Client: Which surface of the target, an addiction module antidote protein from an Oligoflexia bacterium, does this nanobody cover?

Target: MPAKDYDAYLTKALQDAELAAAYLTAAMKNGNESFLVALRNVTVARGGIGKLAKKTKLGRQATYKMLSKRGNPTIATLSKVLKKLGLGLACEPLSASKRKLSA

Starting nanobody: QVQLVESGGGLVQAGDSLRLSCAASGRTGDLFEMGWFRQAPGKERERVASIFLVANFKDYADSVKGRFTISRDNAKRTLYLQMNTLKPEDTAVYYCAAMDVLGGFYWGQGTQVTVSS

Predicted complex (target, then binder):
């Protein structure tokens, strides 16, 4: 049961680009559906679906479909979207989680 | 499957301090955020303080800014709330919460904080 002021707090927090990047990265480790949910939340926080559609020139319907739970954007499209949100794609080694046990 | 257990509540006088703890166990790897919420009698549960687990970002409700500090132990699965300069209006059941990336919330059972004037 979320508190009623939580959504407003999350929207404000995700305007910070470093926090948005960390949030999206954590979501991607959990899977594609989690990532697209997180990307929608970041998009809402950073200007909304309509503003994103204008910046990327993808059209409103295409942008909405891409951000749905079952969206499947190409890497090119995803990179364009993230760039307009002030973000980029990066890779990290899969073995990074083993170092948490030594901390 | 995350279990949260709060401790550290009690009865204190206005102006006193308390430190709340929350021990987390289970599948904590998917969590992105933890926080403290409180519910006074007859009121809705409200957010008190939040911390992102993957970044050093903290946020507080206006009513507790400057008085409360959220923190966590990097090596341990423990969340803290340091409550200074307590007021009678801080009286509530305090809940530890954790949020996963799919929008799931996990709640502790709560710990009572009572501040007498």
């Amino acid at each position: 049961m979320p508190a009623k002021d939580y959504d407003a707090y999350l929207t404000k927090a995700l305007q910070d680009a470093e926090l948005a990047a960390a949030y999206l990265t954590a979501a991607m480790k959990n899977g594609n559906e989690s990532f697209l949910v997180a990307l929608r939340n970041v998009t809402v926080a950073r200007g909304g679906i309509g503003k994103l559609a204008k910046k990327t020139k993808l059209g409103r319907q295409a942008t909405y479909k891409m951000l749905s739970k079952r969206g499947n954007p190409t890497i090119a499209t995803l990179s364009k979207v993230l760039k307009k949100l002030g973000l980029g794609l990066a890779c990290e080694p899969l073995s990074a989680s083993k170092r948490k046990l030594s901390a | 499957q995350v279990q949260l257990v709060e401790s550290g509540g009690g009865l204190v006088q206005a102006g006193d301090s308390l430190r709340l703890s929350c021990a987390a166990s289970g599948r904590t790897g998917d969590l992105f955020e933890m926080g403290w919420f409180r519910q006074a009698p007859g009121k809705e549960r409200e957010r008190v303080a939040s911390i992102f687990l993957v970044a050093n970002f903290k946020d507080y409700a206006d009513s507790v800014k400057g008085r409360f500090t959220i923190s966590r132990d990097n090596a341990k699965r423990t969340l803290y709330l340091q409550m200074n300069t307590l007021k009678p209006e801080d009286t509530a059941v305090y809940y530890c919460a954790a949020m996963d990336v799919l929008g799931g919330f996990y709640w502790g059972q709560g710990t009572q904080v009572t501040v007498s004037s």

Consultant: It covers a largely helical, tyrosine-rich face near the N-terminus. All structures and binding outcomes here are predictions, with no measurements behind them. Numbering runs sequentially along each chain rather than by an antibody scheme, and every edit is to the binder.

Client: Take glutamate 33 to glycine in CDR1 and phenylalanine 52 to isoleucine in CDR2. Glu33 hydrogen-bonds to target Tyr6 and Tyr9; Phe52 lies against target Tyr9, Ala13 and Leu19. Suppose I claim this variant binds better than the start. Do you agree?

Consultant: I disagree; it is predicted to bind worse, and has no reliable pose. Both side chains shrink, perhaps leaving gaps, but their effects can't be separated.

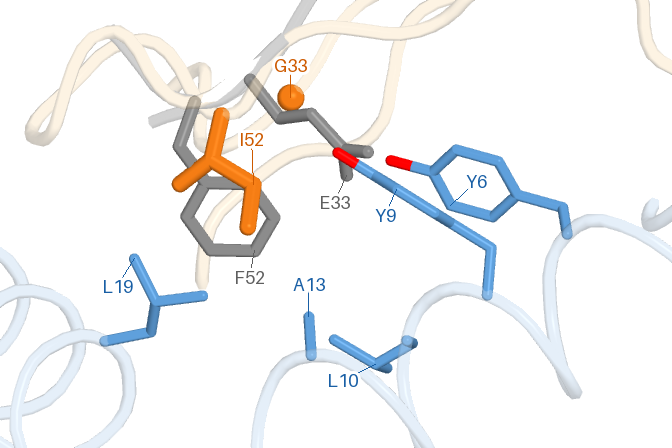
Positions 33 and 52, edited to glycine and isoleucine, near target Tyr6, Tyr9 and Leu19, with old side chains gray, new ones orange and target residues blue. Dashes in these pictures mark polar contacts in a single prediction; only those that persist from model to model count as bonds in the text.

Client: Phe32 in CDR1 rests on target Tyr23. Would you expect phenylalanine 32 to isoleucine to loosen the hold?

Consultant: No, the predicted hold tightens, making this the incumbent, our best design so far. Ile32 still meets Tyr23, and binder Asp59 gains a salt bridge to target Lys12. A compact hydrophobic side chain may let the binder settle more comfortably.

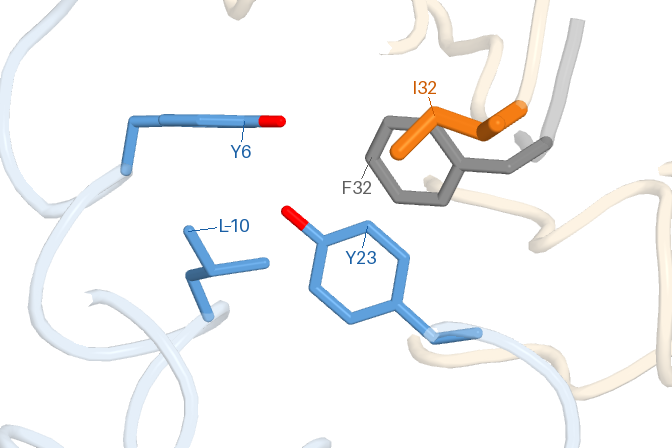
Phenylalanine 32 to isoleucine, with target Tyr6, Leu10 and Tyr23.

Client: In CDR2, Val54 touches target Ala22, and Phe57 covers target Ala13 and Leu19. With valine 54 to methionine and phenylalanine 57 to serine, is less affinity retained?

Consultant: Yes, far less is predicted, and the placement is uncertain. Serine may leave a greasy patch uncovered, or methionine may crowd Ala22.

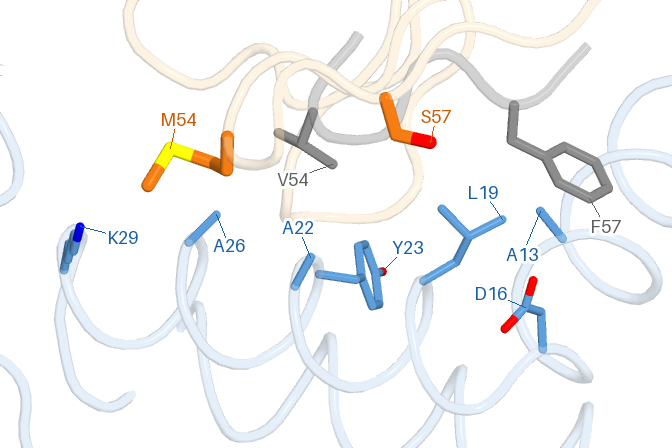
Valine 54 to methionine and phenylalanine 57 to serine, with target Ala13, Leu19 and Ala22.

Client: Ala55 in CDR2 only grazes target Leu19 and Ala22. Does alanine 55 to leucine retain, exceed or fall short of the incumbent's binding?

Consultant: It falls far short in the prediction. No dependable pose emerges, so the contacts offer no explanation.

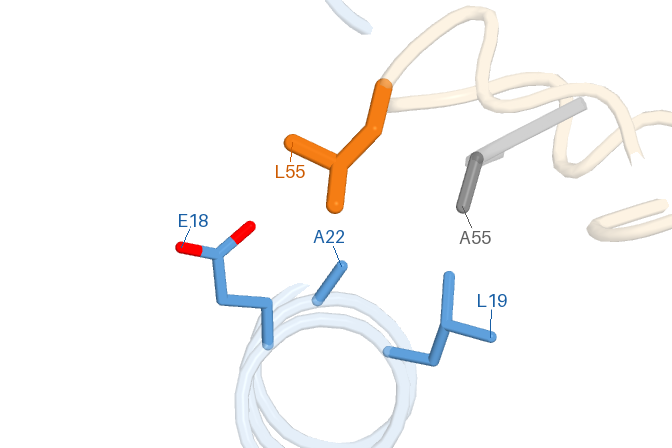
Alanine 55 to leucine, with target Glu18, Leu19 and Ala22.

Client: Phe52 now sits against target Tyr9, Leu10 and Leu19, and Phe57 against target Ala13 and Leu19. Predict the effect of phenylalanine 52 to glycine and phenylalanine 57 to tryptophan on complex formation.

Consultant: It is predicted to be strongly disfavoured, with no settled arrangement. Glycine probably leaves a hollow that a larger ring nearby cannot fill.

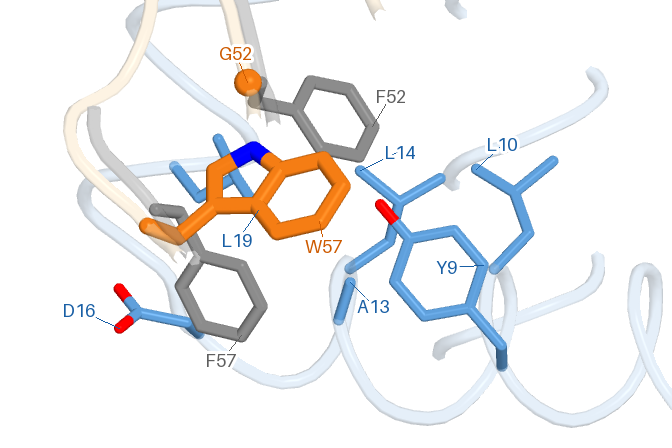
Phenylalanine 52 to glycine and phenylalanine 57 to tryptophan, laid onto the earlier pose beside target Tyr9, Leu10, Ala13 and Leu19.

Client: Asp30 in CDR1 hydrogen-bonds to target Asn30, Ala55 skims target Leu19 and Ala22, and Val101 in CDR3 contacts target Asn30 and Ser34. Do aspartate 30 to serine, alanine 55 to leucine and valine 101 to tyrosine enhance binding?

Consultant: No, predicted binding drops sharply, and the pose is unresolved. Leu55 alone does much the same, so this says little about the other edits.

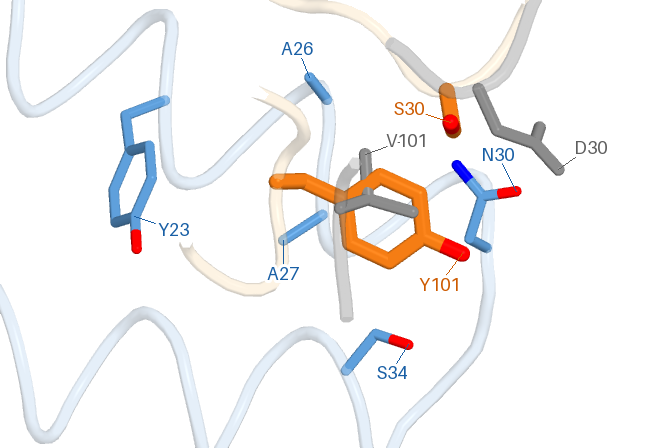
Aspartate 30 to serine and valine 101 to tyrosine, with target Tyr23, Asn30 and Ser34.

Client: Now combine aspartate 30 to serine, valine 101 to tyrosine and leucine 102 to alanine. Asp30 and Val101 meet target Asn30, while Leu102 in CDR3 lies on target Glu33 and Ser34. My claim is that this beats the incumbent. Agreed?

Consultant: No, it is modelled to bind worse. Tyr101 spreads across target Tyr23, Ala26, Ala27, Asn30 and Ser34, but Ser30 hardly reaches Asn30, Ala102 only brushes target Val37, and the salt bridge to target Lys12 goes. Losing leucine's bulk may outweigh the tyrosine's reach.

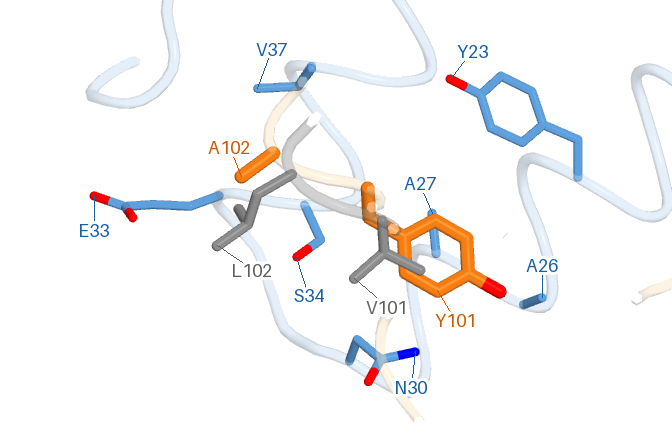
Valine 101 to tyrosine and leucine 102 to alanine, with target Ala26, Asn30, Glu33, Ser34 and Val37.

Client: Would aspartate 30 to serine alone, at that hydrogen bond to target Asn30, loosen the hold?

Consultant: No, the computed hold is about unchanged, and the incumbent stays. Serine scarcely touches Asn30, so the bond seems dispensable. That points to the CDR3 edits for the previous loss.

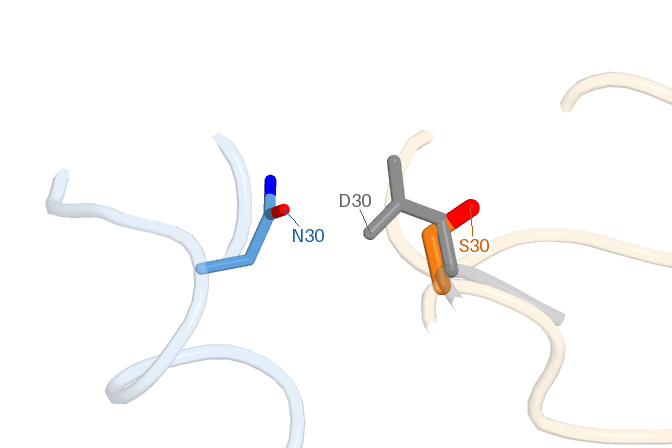
Aspartate 30 to serine, with target Asn30.

Client: Consider phenylalanine 52 to leucine, phenylalanine 57 to valine and leucine 102 to histidine. The rings flank target Leu19, and Leu102 meets target Glu33 and Ser34. Does this variant retain less affinity?

Consultant: Yes, much less by prediction, with no trustworthy pose. Smaller aliphatic groups may cover the Leu19 patch poorly, though histidine could contribute too.

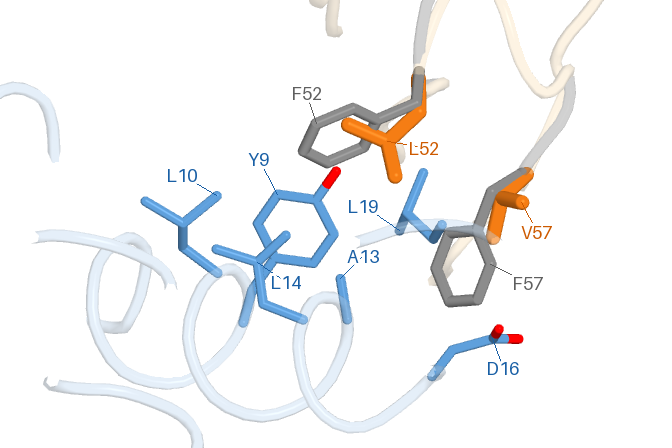
Phenylalanine 52 to leucine and phenylalanine 57 to valine, laid onto the earlier pose beside target Tyr9, Ala13 and Leu19.

Client: Pair alanine 55 to leucine with glycine 103 to asparagine. Ala55 grazes target Leu19 and Ala22; Gly103 in CDR3 has no lasting target contact. Does this retain, exceed or fall short of the incumbent's binding?

Consultant: It is predicted to exceed it, and becomes the incumbent. Leu55 nestles against Leu19 and Ala22, binder Ile32 reaches target Ala26, and binder Asp30 now bonds to target Asn30 through backbone, although the Lys12 salt bridge is lost. Asn103 makes no lasting contact, yet without it Leu55 fares badly. It may restrain CDR3, being less flexible than glycine, but the contacts don't explain the rescue.

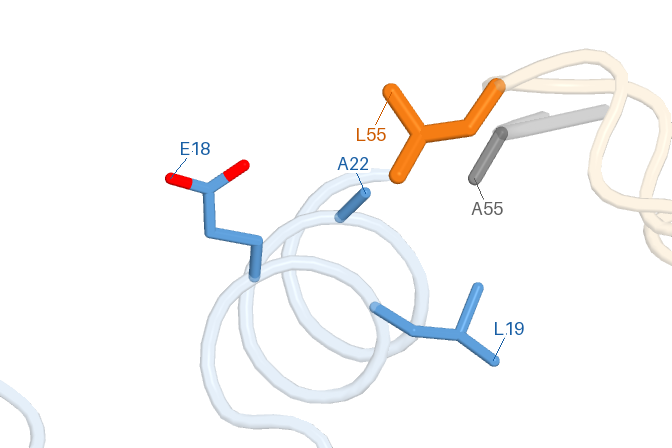
Alanine 55 to leucine, with target Glu18, Leu19 and Ala22.

Client: Binder Glu33 hydrogen-bonds to target Tyr6 and Tyr9 and leans on Tyr6. What does glutamate 33 to valine do to complex formation?

Consultant: It is predicted to be heavily disfavoured. Val33 touches both tyrosines but its side chain cannot hydrogen-bond. The binder shifts, and its Asp30 and Ile32 lose their packing on target Asn30 and Ala26. In this setting, the glutamate's bonds may fix the binder's position.

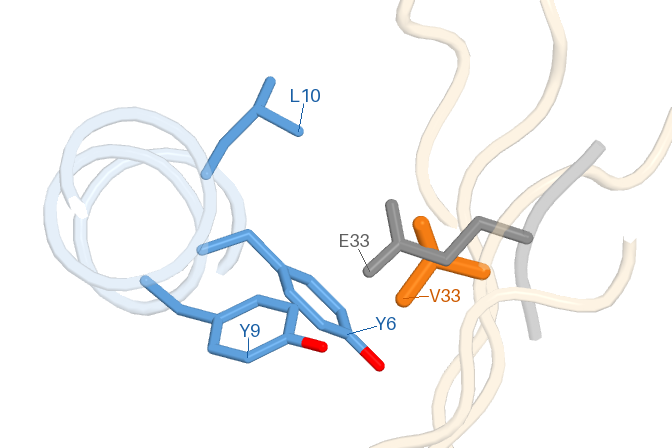
Glutamate 33 to valine, with target Tyr6, Tyr9 and Leu10.

Client: Asp59 in CDR2 lies against target Tyr9. Does aspartate 59 to leucine enhance binding?

Consultant: No, modelled binding is greatly reduced, without a clear pose. This spot may prefer a short polar group, since target Lys12 is within reach in some designs.

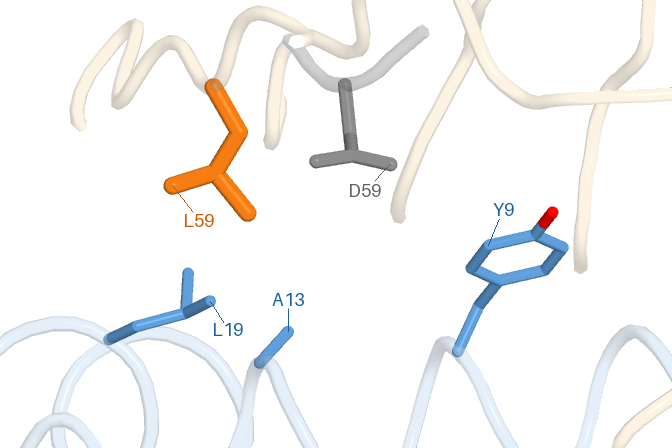
Aspartate 59 to leucine, with target Tyr9, Ala13 and Leu19.

Client: Take aspartate 30 to serine, phenylalanine 52 to leucine and phenylalanine 105 to valine. Asp30 meets target Asn30; Phe52 contacts target Leu10, Leu19 and Tyr23; Phe105 in CDR3 rests on target Pro2 and Tyr6. I claim a better binder. Do you agree?

Consultant: I disagree; it is predicted to be far worse. Ser30 keeps the backbone bond, but Leu52 only skims target Tyr9, Leu10 and Leu19, Val105 hardly reaches target Ala3, and binder Glu33 loses its bond to Tyr6. I suspect the missing ring at 52, though nothing isolates it.

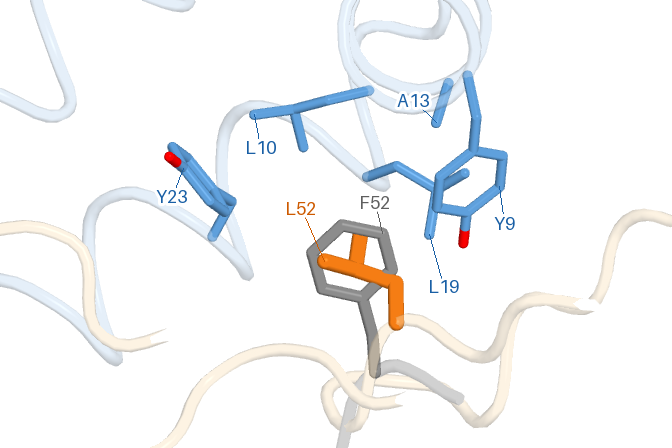
Phenylalanine 52 to leucine, with target Tyr9, Leu10, Leu19 and Tyr23.

Client: Phe57 touches target Leu19, Leu102 spans target Glu33, Ser34 and Val37, and Phe105 meets target Pro2 and Tyr6. Would phenylalanine 57 to leucine, leucine 102 to serine and phenylalanine 105 to tyrosine loosen the hold?

Consultant: Yes, the predicted hold loosens greatly, and the placement is doubtful. Lost hydrophobic surface at 57 and 102 is a plausible cause, though the added hydroxyl at 105 may also matter.

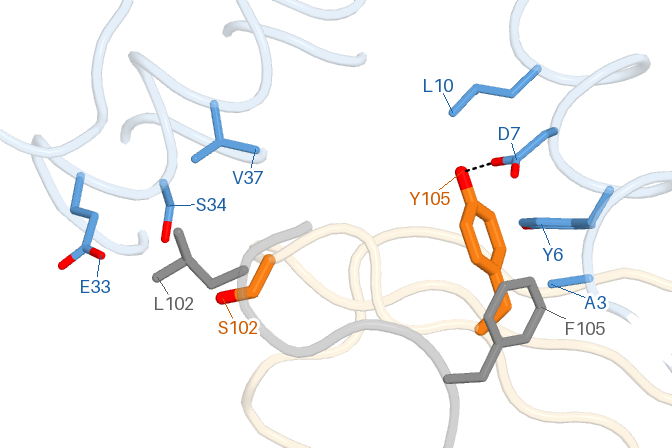
Leucine 102 to serine and phenylalanine 105 to tyrosine, with target Tyr6, Glu33, Ser34 and Val37.

Client: What about leucine 55 to tyrosine, leucine 102 to isoleucine and phenylalanine 105 to leucine? Leu55 lies on target Leu19 and Ala22, and the other two sit as just described. Is less affinity retained?

Consultant: Yes, far less is expected. Ile102 keeps leucine's partners, but Tyr55 holds only Ala22, and Leu105 only target Tyr6. Tyrosine may fit poorly beside Leu19, although these modest contact changes don't fully explain so large a drop.

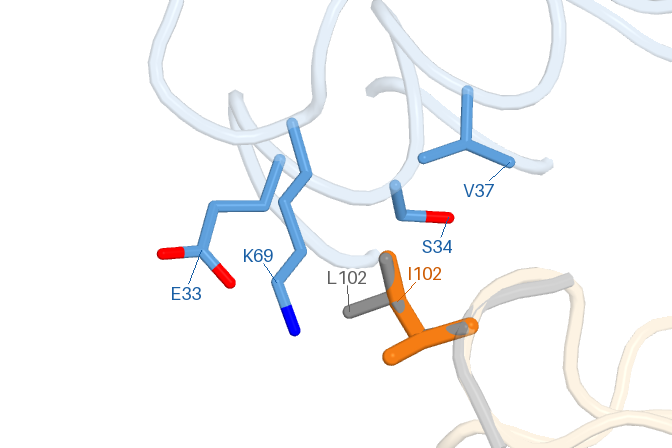
Leucine 102 to isoleucine, with target Glu33, Ser34, Val37 and Lys69.

Client: Consider glutamate 33 to valine, valine 101 to tyrosine and phenylalanine 105 to valine. Glu33 bonds to target Tyr6 and Tyr9; Val101 now touches target Tyr23, Ser34, Val37 and Ala38; Phe105 covers target Pro2 and Tyr6. Does this retain, exceed or fall short of the incumbent's binding?

Consultant: It exceeds it in the prediction, and all three edits are kept. The pose shifts: Val33 packs against both tyrosines, Val105 against Tyr6, and Tyr101 along target Ala26, Ala27, Asn30 and Ser34. The backbone of binder Gly35 gains a hydrogen bond to Tyr6, which framework Phe37 also meets. The two smaller side chains may let Tyr6 sink deeper while Tyr101 braces the neighbouring helix. Each edit also appears in a poorer variant, so the credit goes to the combination.

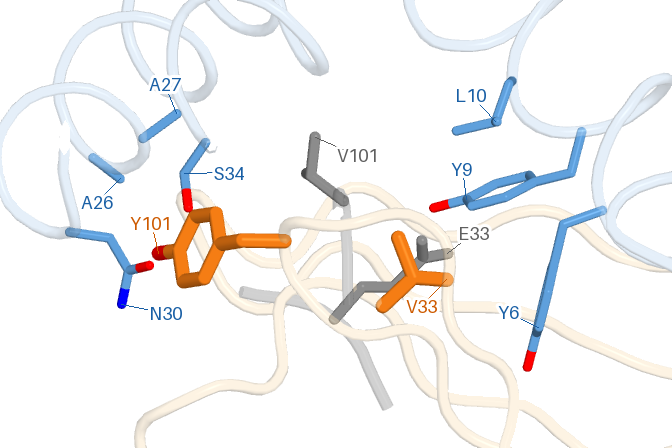
Glutamate 33 to valine and valine 101 to tyrosine, with target Tyr6, Tyr9, Ala26, Asn30 and Ser34.

Client: Which design is best overall?

Consultant: That last variant, carrying Ile32, Val33, Leu55, Tyr101, Asn103 and Val105. It is predicted to bind far better than the start, with a confidently modelled interface in which Asn103 now hydrogen-bonds to target Asn41 and Asp59 again pairs with target Lys12.

Final nanobody: QVQLVESGGGLVQAGDSLRLSCAASGRTGDLIVMGWFRQAPGKERERVASIFLVLNFKDYADSVKGRFTISRDNAKRTLYLQMNTLKPEDTAVYYCAAMDYLNGVYWGQGTQVTVSS

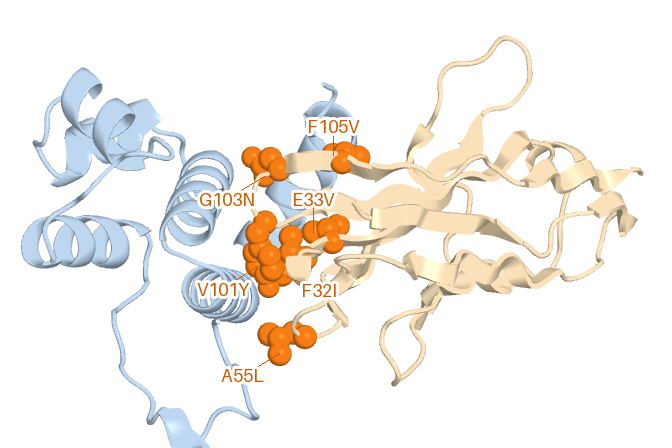
The whole final complex, with the target pale blue, the binder pale orange and side chains that differ from the start as orange spheres.

Client: So what does this target want from a binder?

Consultant: The predictions favor close hydrophobic packing around target Tyr6, Tyr9 and Leu19, supported by hydrogen bonds to the tyrosines. On the binder, they favor phenylalanine at 52 and 57 over the Leu19 patch, isoleucine at 32 against Tyr23, aspartate at 59 near Lys12, and leucine at 102 by Ser34. Position 30 tolerates serine.

Other preferences depend on their company. Leu55 is favored alongside Asn103. Position 33 prefers glutamate unless valine arrives with Tyr101 and Val105. The predictions argue against making 59 greasy, and against variants that replace either CDR2 phenylalanine or shrink 102, though those changes only ever come with other edits. They also caution against discarding an edit on its solo result.